Tuning a minibinder against a CopG domain protein

The target is a CopG domain DNA-binding protein from Metallosphaera, possibly a single domain of the full protein.

Target sequence: MEIKEFIEGNKKTIILDEDLHRIITFRIDRETNKRLEELSAKLNVTKTKLILNMIMKFLAEDEQRRILILQYPVTINSNSIIGVRVTESLLSMFIEKVPTEYPYTVALRKIVTFYTNDIRENIL

The starting minibinder has 90 residues: GKINVTIDLEKAEKIRKSKSIEKRADYVLNEIKKYPGSPEGVFTILMMLSEQGVVPASLIMELVFLVEDDPDGSLEKIKKILLKVYEAQQ

Predicted structure:
Amino acid sequence: MEIKEFIEGNKKTIILDEDLHRIITFRIDRETNKRLEELSAKLNVTKTKLILNMIMKFLAEDEQRRILILQYPVTINSNSIIGVRVTESLLSMFIEKVPTEYPYTVALRKIVTFYTNDIRENIL
Amino acid sequence: GKINVTIDLEKAEKIRKSKSIEKRADYVLNEIKKYPGSPEGVFTILMMLSEQGVVPASLIMELVFLVEDDPDGSLEKIKKILLKVYEAQQ
Repeated sequence: MEIKEFIEGNKKTIILDEDLHRIITFRIDRETNKRLEELSAKLNVTKTKLILNMIMKFLAEDEQRRILILQYPVTINSNSIIGVRVTESLLSMFIEKVPTEYPYTVALRKIVTFYTNDIRENIL
Repeated sequence: GKINVTIDLEKAEKIRKSKSIEKRADYVLNEIKKYPGSPEGVFTILMMLSEQGVVPASLIMELVFLVEDDPDGSLEKIKKILLKVYEAQQ
């Protein structure tokens, strides 16, 4: 799936389809999921919204910081599975920014683990 | 529905080089206003403006959250934030 974009003269256009969604699933460790649930309750927003904000925050990072986030240590023995409903447009932007050697679900695990455990980040 | 998020690359470059921080802040506000009710559209135009050096990448999510929380009432606050950031860059 690719982002639909084009250039006409001096104008660059990205086409968003806000009605097209996919449900994606990924694994995170139990402790990260517990902290994510605690954050969701504290801020009165869904886990899905928090994760979508984390994806957008990651996209807004500069390249050096994205590399550092993707190096964040994560536990391989995860028993929590999270499903997130994501617009195809946002998912395409995300996949484009993830290095091809990373499955994007692995990148998601690292991103969610990083932002959930770093209380200095404003993800809302 | 489908939303076309469009940046004028030549105009963005002219704004990036402008000495007027007021003009730059107003330009960014006007671009945000093109996508009412669309946080993803606002995010996308801010990302495109950041790629052109008009908006610092570190500011994007704060502006998206402000627009999402209060679409009309946040614009004055967003302008103040932009002016403060641009003033610090001079």

The site combines a target strand, Lys11 to Asp17, with a helical surface around Met56, Leu59 and Ala60. The binder pairs its first strand with the former and lays two helices across the site. Every structure and outcome here is a computed prediction, not an assay measurement. Each mutant is compared with the template, the best design so far. Mutations are always in the binder.

1. Does changing methionine 47 to tyrosine and methionine 61 to glutamate make the binder stickier? Met47 rests on the target's Leu59 and Ala60, and Met61 on its Met56 and Lys57. Result: no, it is predicted to be far less sticky. No reliable complex emerges. A rigid ring may fit poorly, or a charge may be costly beside nonpolar Met56.

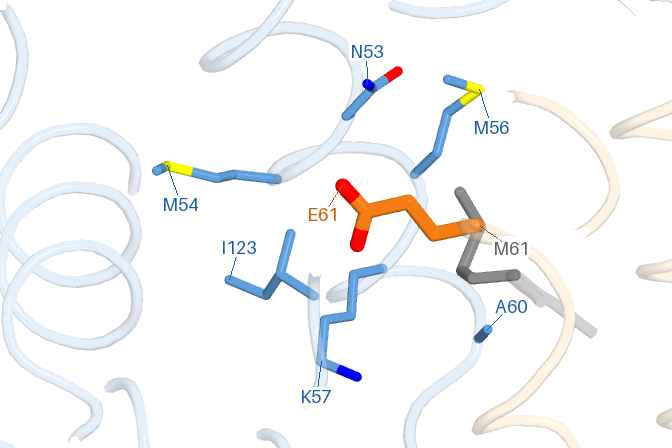
Methionine 61 to glutamate near target Asn53, Met56 and Lys57, with the old side chain gray, the new one orange and target residues blue. Each close-up shows one of several predicted models, with close polar atoms joined by dashes; only those that persist from model to model count as bonds in the text.

2. How does binding respond to isoleucine 7 to glutamine plus phenylalanine 43 to threonine? Ile7 pairs backbones with target Lys12 and leans on it, while Phe43 covers target Met56 and Leu59. Result: predicted binding is severely impaired. The binder's placement becomes uncertain. Both mutations make a hydrophobic side chain polar, so either could be responsible.

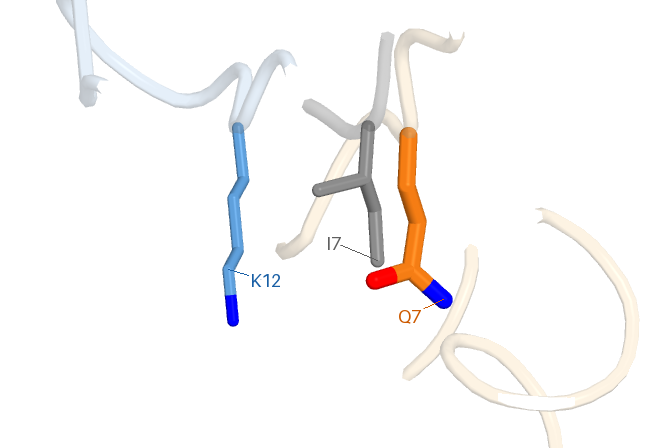
Isoleucine 7 to glutamine beside target Lys12.

3. In short, what is the expected effect of asparagine 4 to threonine with phenylalanine 43 to valine? Asn4 touches target Thr13, and Phe43 the Met56 and Leu59 patch. Result: it is expected to diminish binding sharply. Again there is no dependable model. Both failed replacements for Phe43 are small, suggesting that its bulk matters, though neither comes alone.

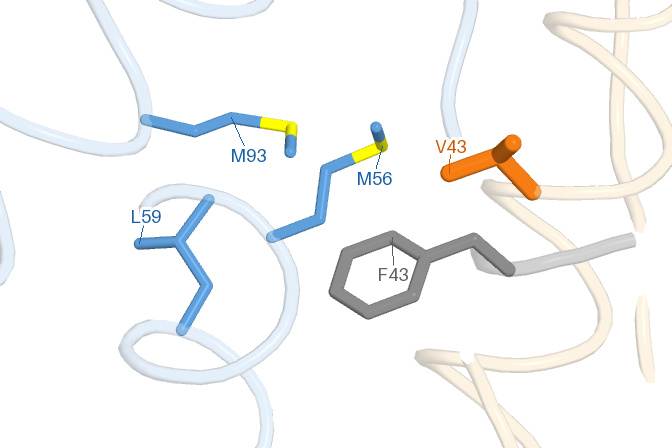
Phenylalanine 43 to valine near target Met56, Leu59 and Met93.

4. Do asparagine 4 to proline and serine 50 to lysine reduce affinity? Asn4 lies against target Thr13, and Ser50 has no lasting target contact. Result: no, predicted affinity increases, and this mutant becomes the template. Pro4 grazes the target's Thr13 to Ile15, Lys50 brushes its Ala60 and Glu61, and binder Lys2 gains contact with Ile15. Proline may stiffen the strand, or lysine may favor the nearby acid, but credit cannot be divided.

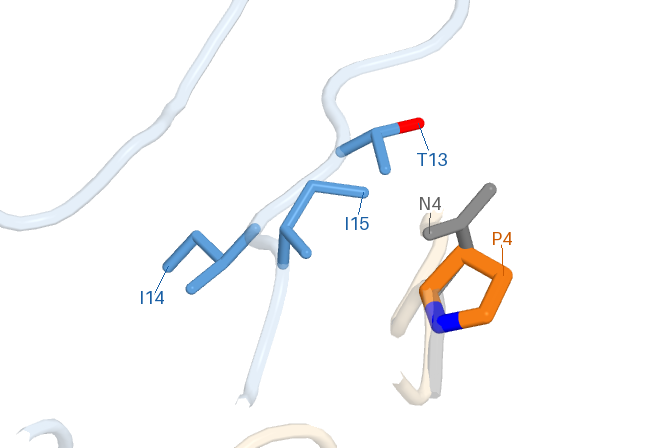
Asparagine 4 to proline alongside target Thr13, Ile14 and Ile15.

5. Should glutamate 10 to aspartate and glycine 41 to aspartate go into affinity maturation? Glu10 hydrogen-bonds to target Asn10, and Gly41 just reaches target Leu16 and Glu18. Result: no, they are predicted to undermine binding badly. The complex cannot be modelled with confidence. Asp41 is a plausible culprit, since it would put negative charge beside a leucine and another acid.

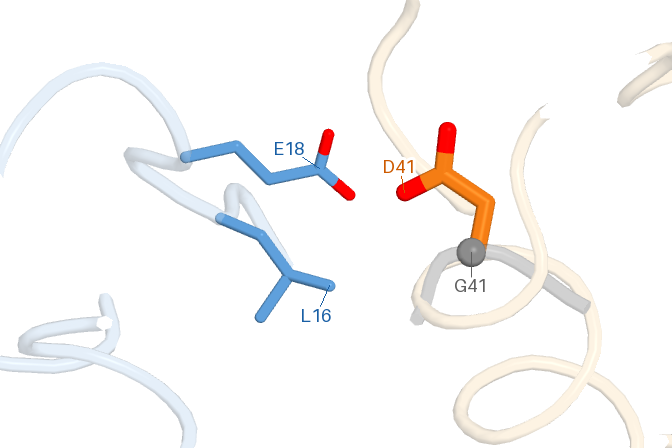
Glycine 41 to aspartate near target Leu16 and Glu18.

6. True or false: serine 20 to asparagine, in a loop with no regular target contact, strengthens binding? Result: false, predicted binding is essentially unchanged, so the template stays. Asn20 also stays clear of the target, which probably explains the indifference.

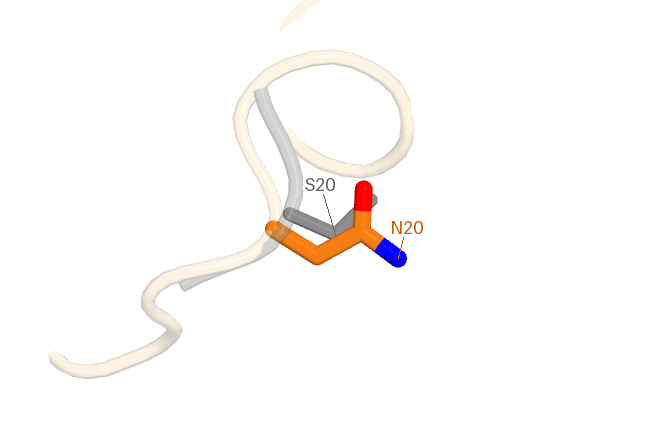
Serine 20 to asparagine, with no target residue close enough to draw.

7. Is the binder stickier with isoleucine 3 to phenylalanine and valine 5 to glutamine? Ile3 pairs backbones with target Leu16 and touches Glu18, while Val5 pairs with target Ile14 and touches Leu16. Result: no, it is much less sticky in the prediction. The backbone bonds survive, but position 3 loses Glu18 and binder Ile7 stops packing against Lys12. Strand pairing alone seems insufficient, and compact hydrophobic side chains probably fit better here.

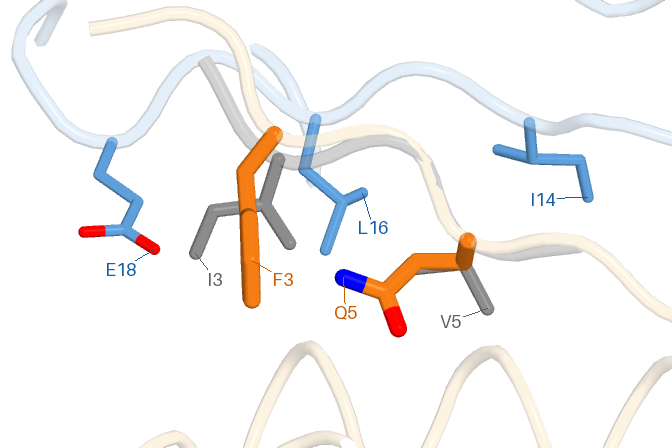
Isoleucine 3 to phenylalanine and valine 5 to glutamine by target Ile14, Leu16 and Glu18.

8. What happens to binding with glycine 1 to arginine and glutamate 10 to serine? Gly1 hydrogen-bonds through its backbone to target Glu18 and Asp19, and Glu10 bonds to target Asn10. Result: computed binding is about the same, and neither mutation is kept. All these contacts persist, probably because backbone bonds need no particular side chain and serine can also hydrogen-bond.

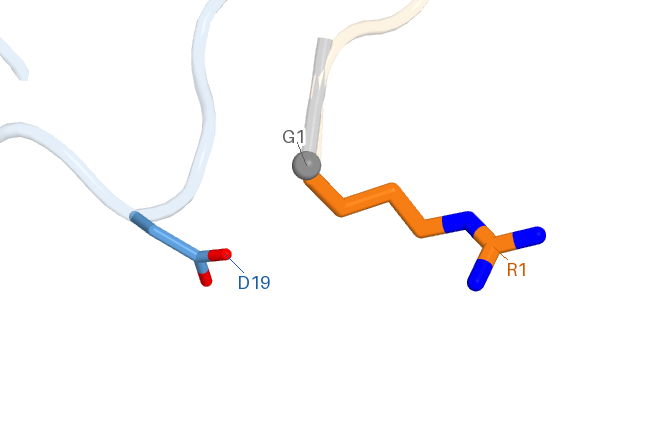
Glycine 1 to arginine beside target Asp19.

9. What should we expect from threonine 6 to glutamine with glycine 41 to isoleucine? Thr6 touches target Lys11 and hydrogen-bonds to Thr13, while Gly41 skims target Leu16 and Glu18. Result: little effect on binding is expected, so the template stands. Gln6 keeps both contacts, and Ile41 settles against Leu16 and Glu18. Binder Glu68 gains a bond to target Asn53, but Gly1, Ile3 and Ile7 lose contacts, perhaps cancelling the gains. Bulk alone seems not to explain the Asp41 mutant's loss.

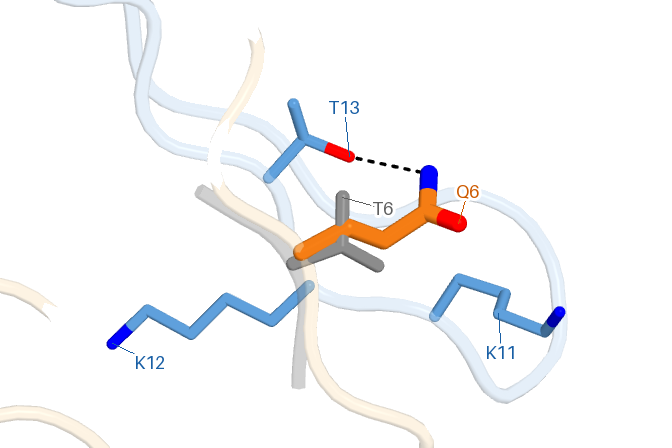
Threonine 6 to glutamine near target Lys11, Lys12 and Thr13.

10. Does glutamate 10 to lysine, replacing a hydrogen-bond partner of target Asn10, lower affinity? Result: no, predicted affinity holds steady, and the template is unchanged. Lys10 still touches Asn10 without the bond, suggesting that it contributes little. This points further toward Asp41 as the problem in mutant 5.

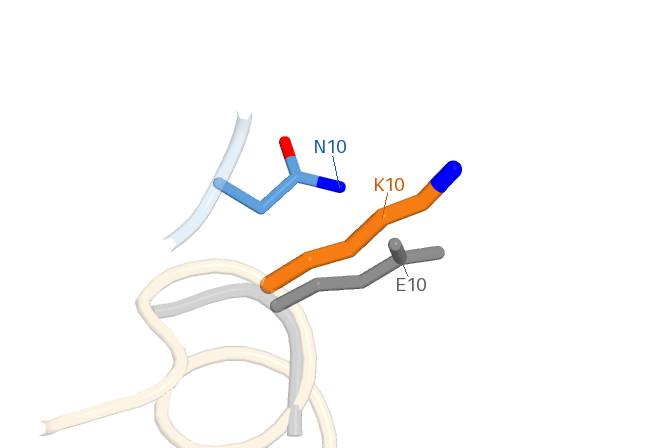
Glutamate 10 to lysine beside target Asn10.

11. Does glutamate 40 to leucine belong in the maturation round? Glu40 lies on target Leu16, hydrogen-bonds to Thr87 and sits near the like-charged Glu18. Result: yes, it is predicted to boost binding, and it joins the template. Leu40 packs against target Leu16 and Leu90. Removing repulsion and adding hydrophobic contact apparently outweigh the lost hydrogen bond.

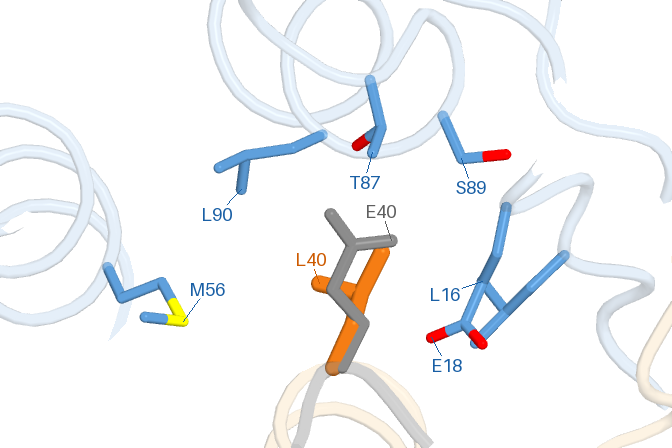
Glutamate 40 to leucine among target Leu16, Glu18, Thr87 and Leu90.

12. True or false: phenylalanine 65 to asparagine with aspartate 69 to asparagine strengthens binding? Phe65 rests against target Asn53, Ile123 and Leu124, while Asp69 makes no consistent contact. Result: true, predicted binding improves, and both mutations are carried forward. Asn65 hydrogen-bonds to Asn53 and the backbones of Ile123 and Leu124, and binder Met61 now reaches Asn53. An amide probably suits these polar groups better than a ring, although Asn69, still out of contact, could help by removing a charge.

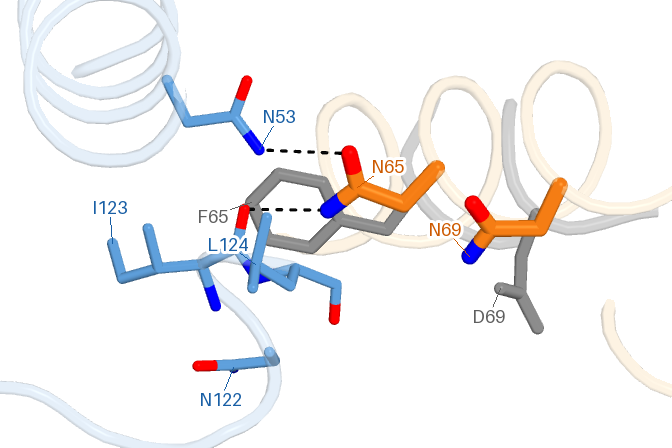
Phenylalanine 65 to asparagine and aspartate 69 to asparagine, with target Asn53, Ile123 and Leu124.

13. Do lysine 2 to leucine and leucine 29 to valine make the binder stickier? Lys2 lies across target Ile15 and Asp17, and Leu29 is off the interface. Result: no, it is modelled as about equally sticky, and the template stays. Leu2 keeps both contacts and Val29 makes none, so charge at position 2 appears dispensable.

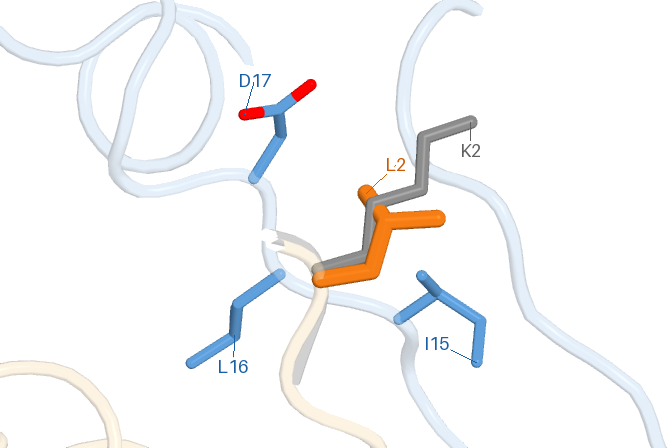
Lysine 2 to leucine near target Ile15 and Asp17.

14. How does binding fare with isoleucine 7 to glutamine alone, where Ile7 pairs with and presses against target Lys12? Result: predicted binding is greatly impaired. No trustworthy pose remains. A branched hydrophobic residue likely anchors this end of the strand. This mutation could also account for mutant 2 without any help from Thr43.

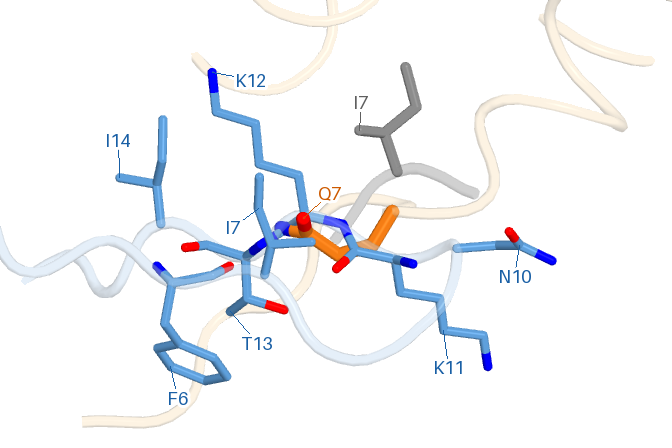
Isoleucine 7 to glutamine, laid onto the template's pose, near target Phe6, Lys12 and Ile14.

15. Briefly, what is expected of glutamate 10 to lysine on the current template, where Glu10 still bonds to target Asn10? Result: no real effect on binding is expected, and it is not adopted. That bond goes again, as does the one from binder Asn65 to target Leu124. Neither seems essential.

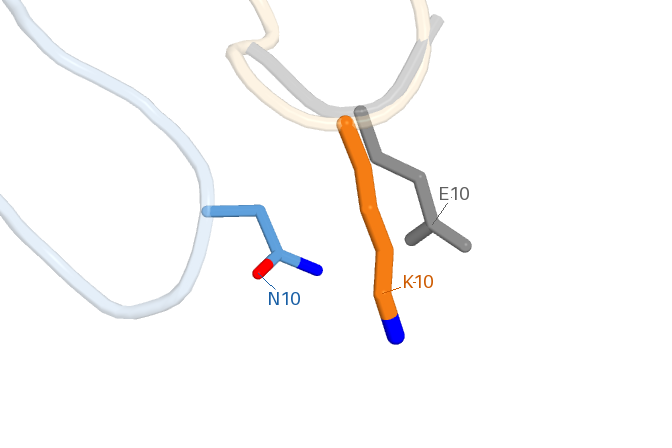
Glutamate 10 to lysine next to target Asn10.

16. Do lysine 2 to leucine and isoleucine 3 to leucine reduce affinity? Lys2 touches target Ile15 and Asp17, while Ile3 pairs with target Leu16 and touches Glu18. Result: no, computed affinity is level, leaving the template in place. Leu2 keeps its contacts, and Leu3 holds the backbone bond while shifting its packing from Glu18 to Leu16. A similar aliphatic side chain apparently serves just as well.

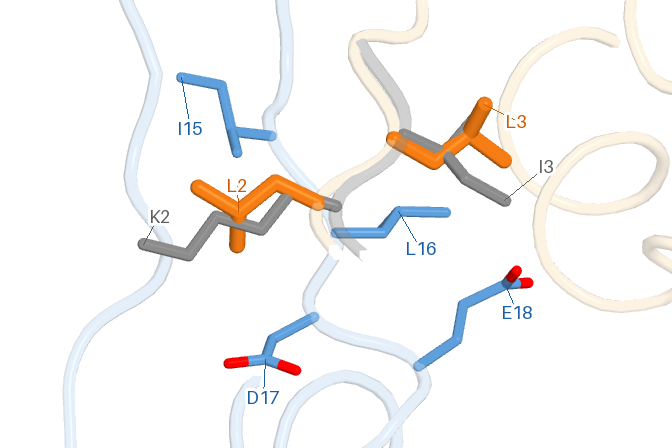
Lysine 2 to leucine and isoleucine 3 to leucine along target Ile15 to Glu18.

17. Should leucine 9 to glutamate and methionine 47 to arginine enter maturation? Leu9 pairs backbones with target Asn10 and packs against Asn10 and Lys12, while Met47 covers target Leu59 and Ala60. Result: they are optional, as predicted binding is unaffected, and the template stays. Glu9 keeps only the backbone bond, and binder Glu51 loses its salt bridge to Lys12. Arg47 packs against Leu59 and bonds to its backbone, but approaches the target's positive Lys97. Its long, flexible chain may mimic methionine in a way Tyr47 cannot.

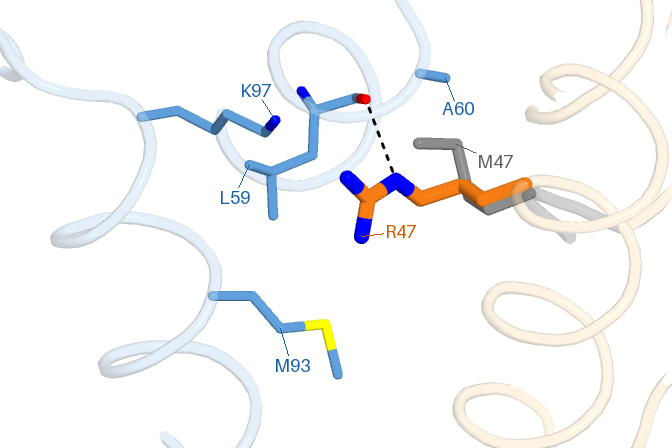
Methionine 47 to arginine near target Leu59, Ala60 and Lys97.

The best design is mutant 12, which carries Pro4, Leu40, Lys50, Asn65 and Asn69. It is predicted to bind far better than the start, with a confidently modelled interface.

Final sequence: GKIPVTIDLEKAEKIRKSKSIEKRADYVLNEIKKYPGSPLGVFTILMMLKEQGVVPASLIMELVNLVENDPDGSLEKIKKILLKVYEAQQ

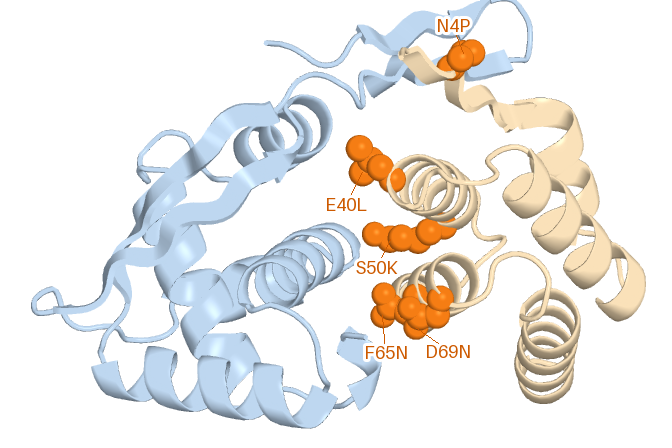
The final complex, target pale blue and binder pale orange, with side chains that differ from the start as orange spheres.

What does this target want? The predictions favor a binder strand paired along target Asn10 to Glu18, with compact hydrophobic side chains at binder positions 3, 5 and, most clearly, 7. On the helices they favor leucine at 40 against target Leu16 and Leu90, and a hydrogen-bonding amide at 65 facing Asn53 and the target's chain end. Pro4 and Lys50 are favored as a pair. Phe43, Met61 and a long, flexible residue at 47 are worth keeping over the Met56 to Ala60 patch, though none is tested alone. Positions 1, 2, 6 and 20 look permissive, as does 10 for serine or lysine. The predictions argue against glutamine at 7 and an acid at 40 near target Glu18 and, less certainly, against an acid at 41 or 61 or a small residue at 43.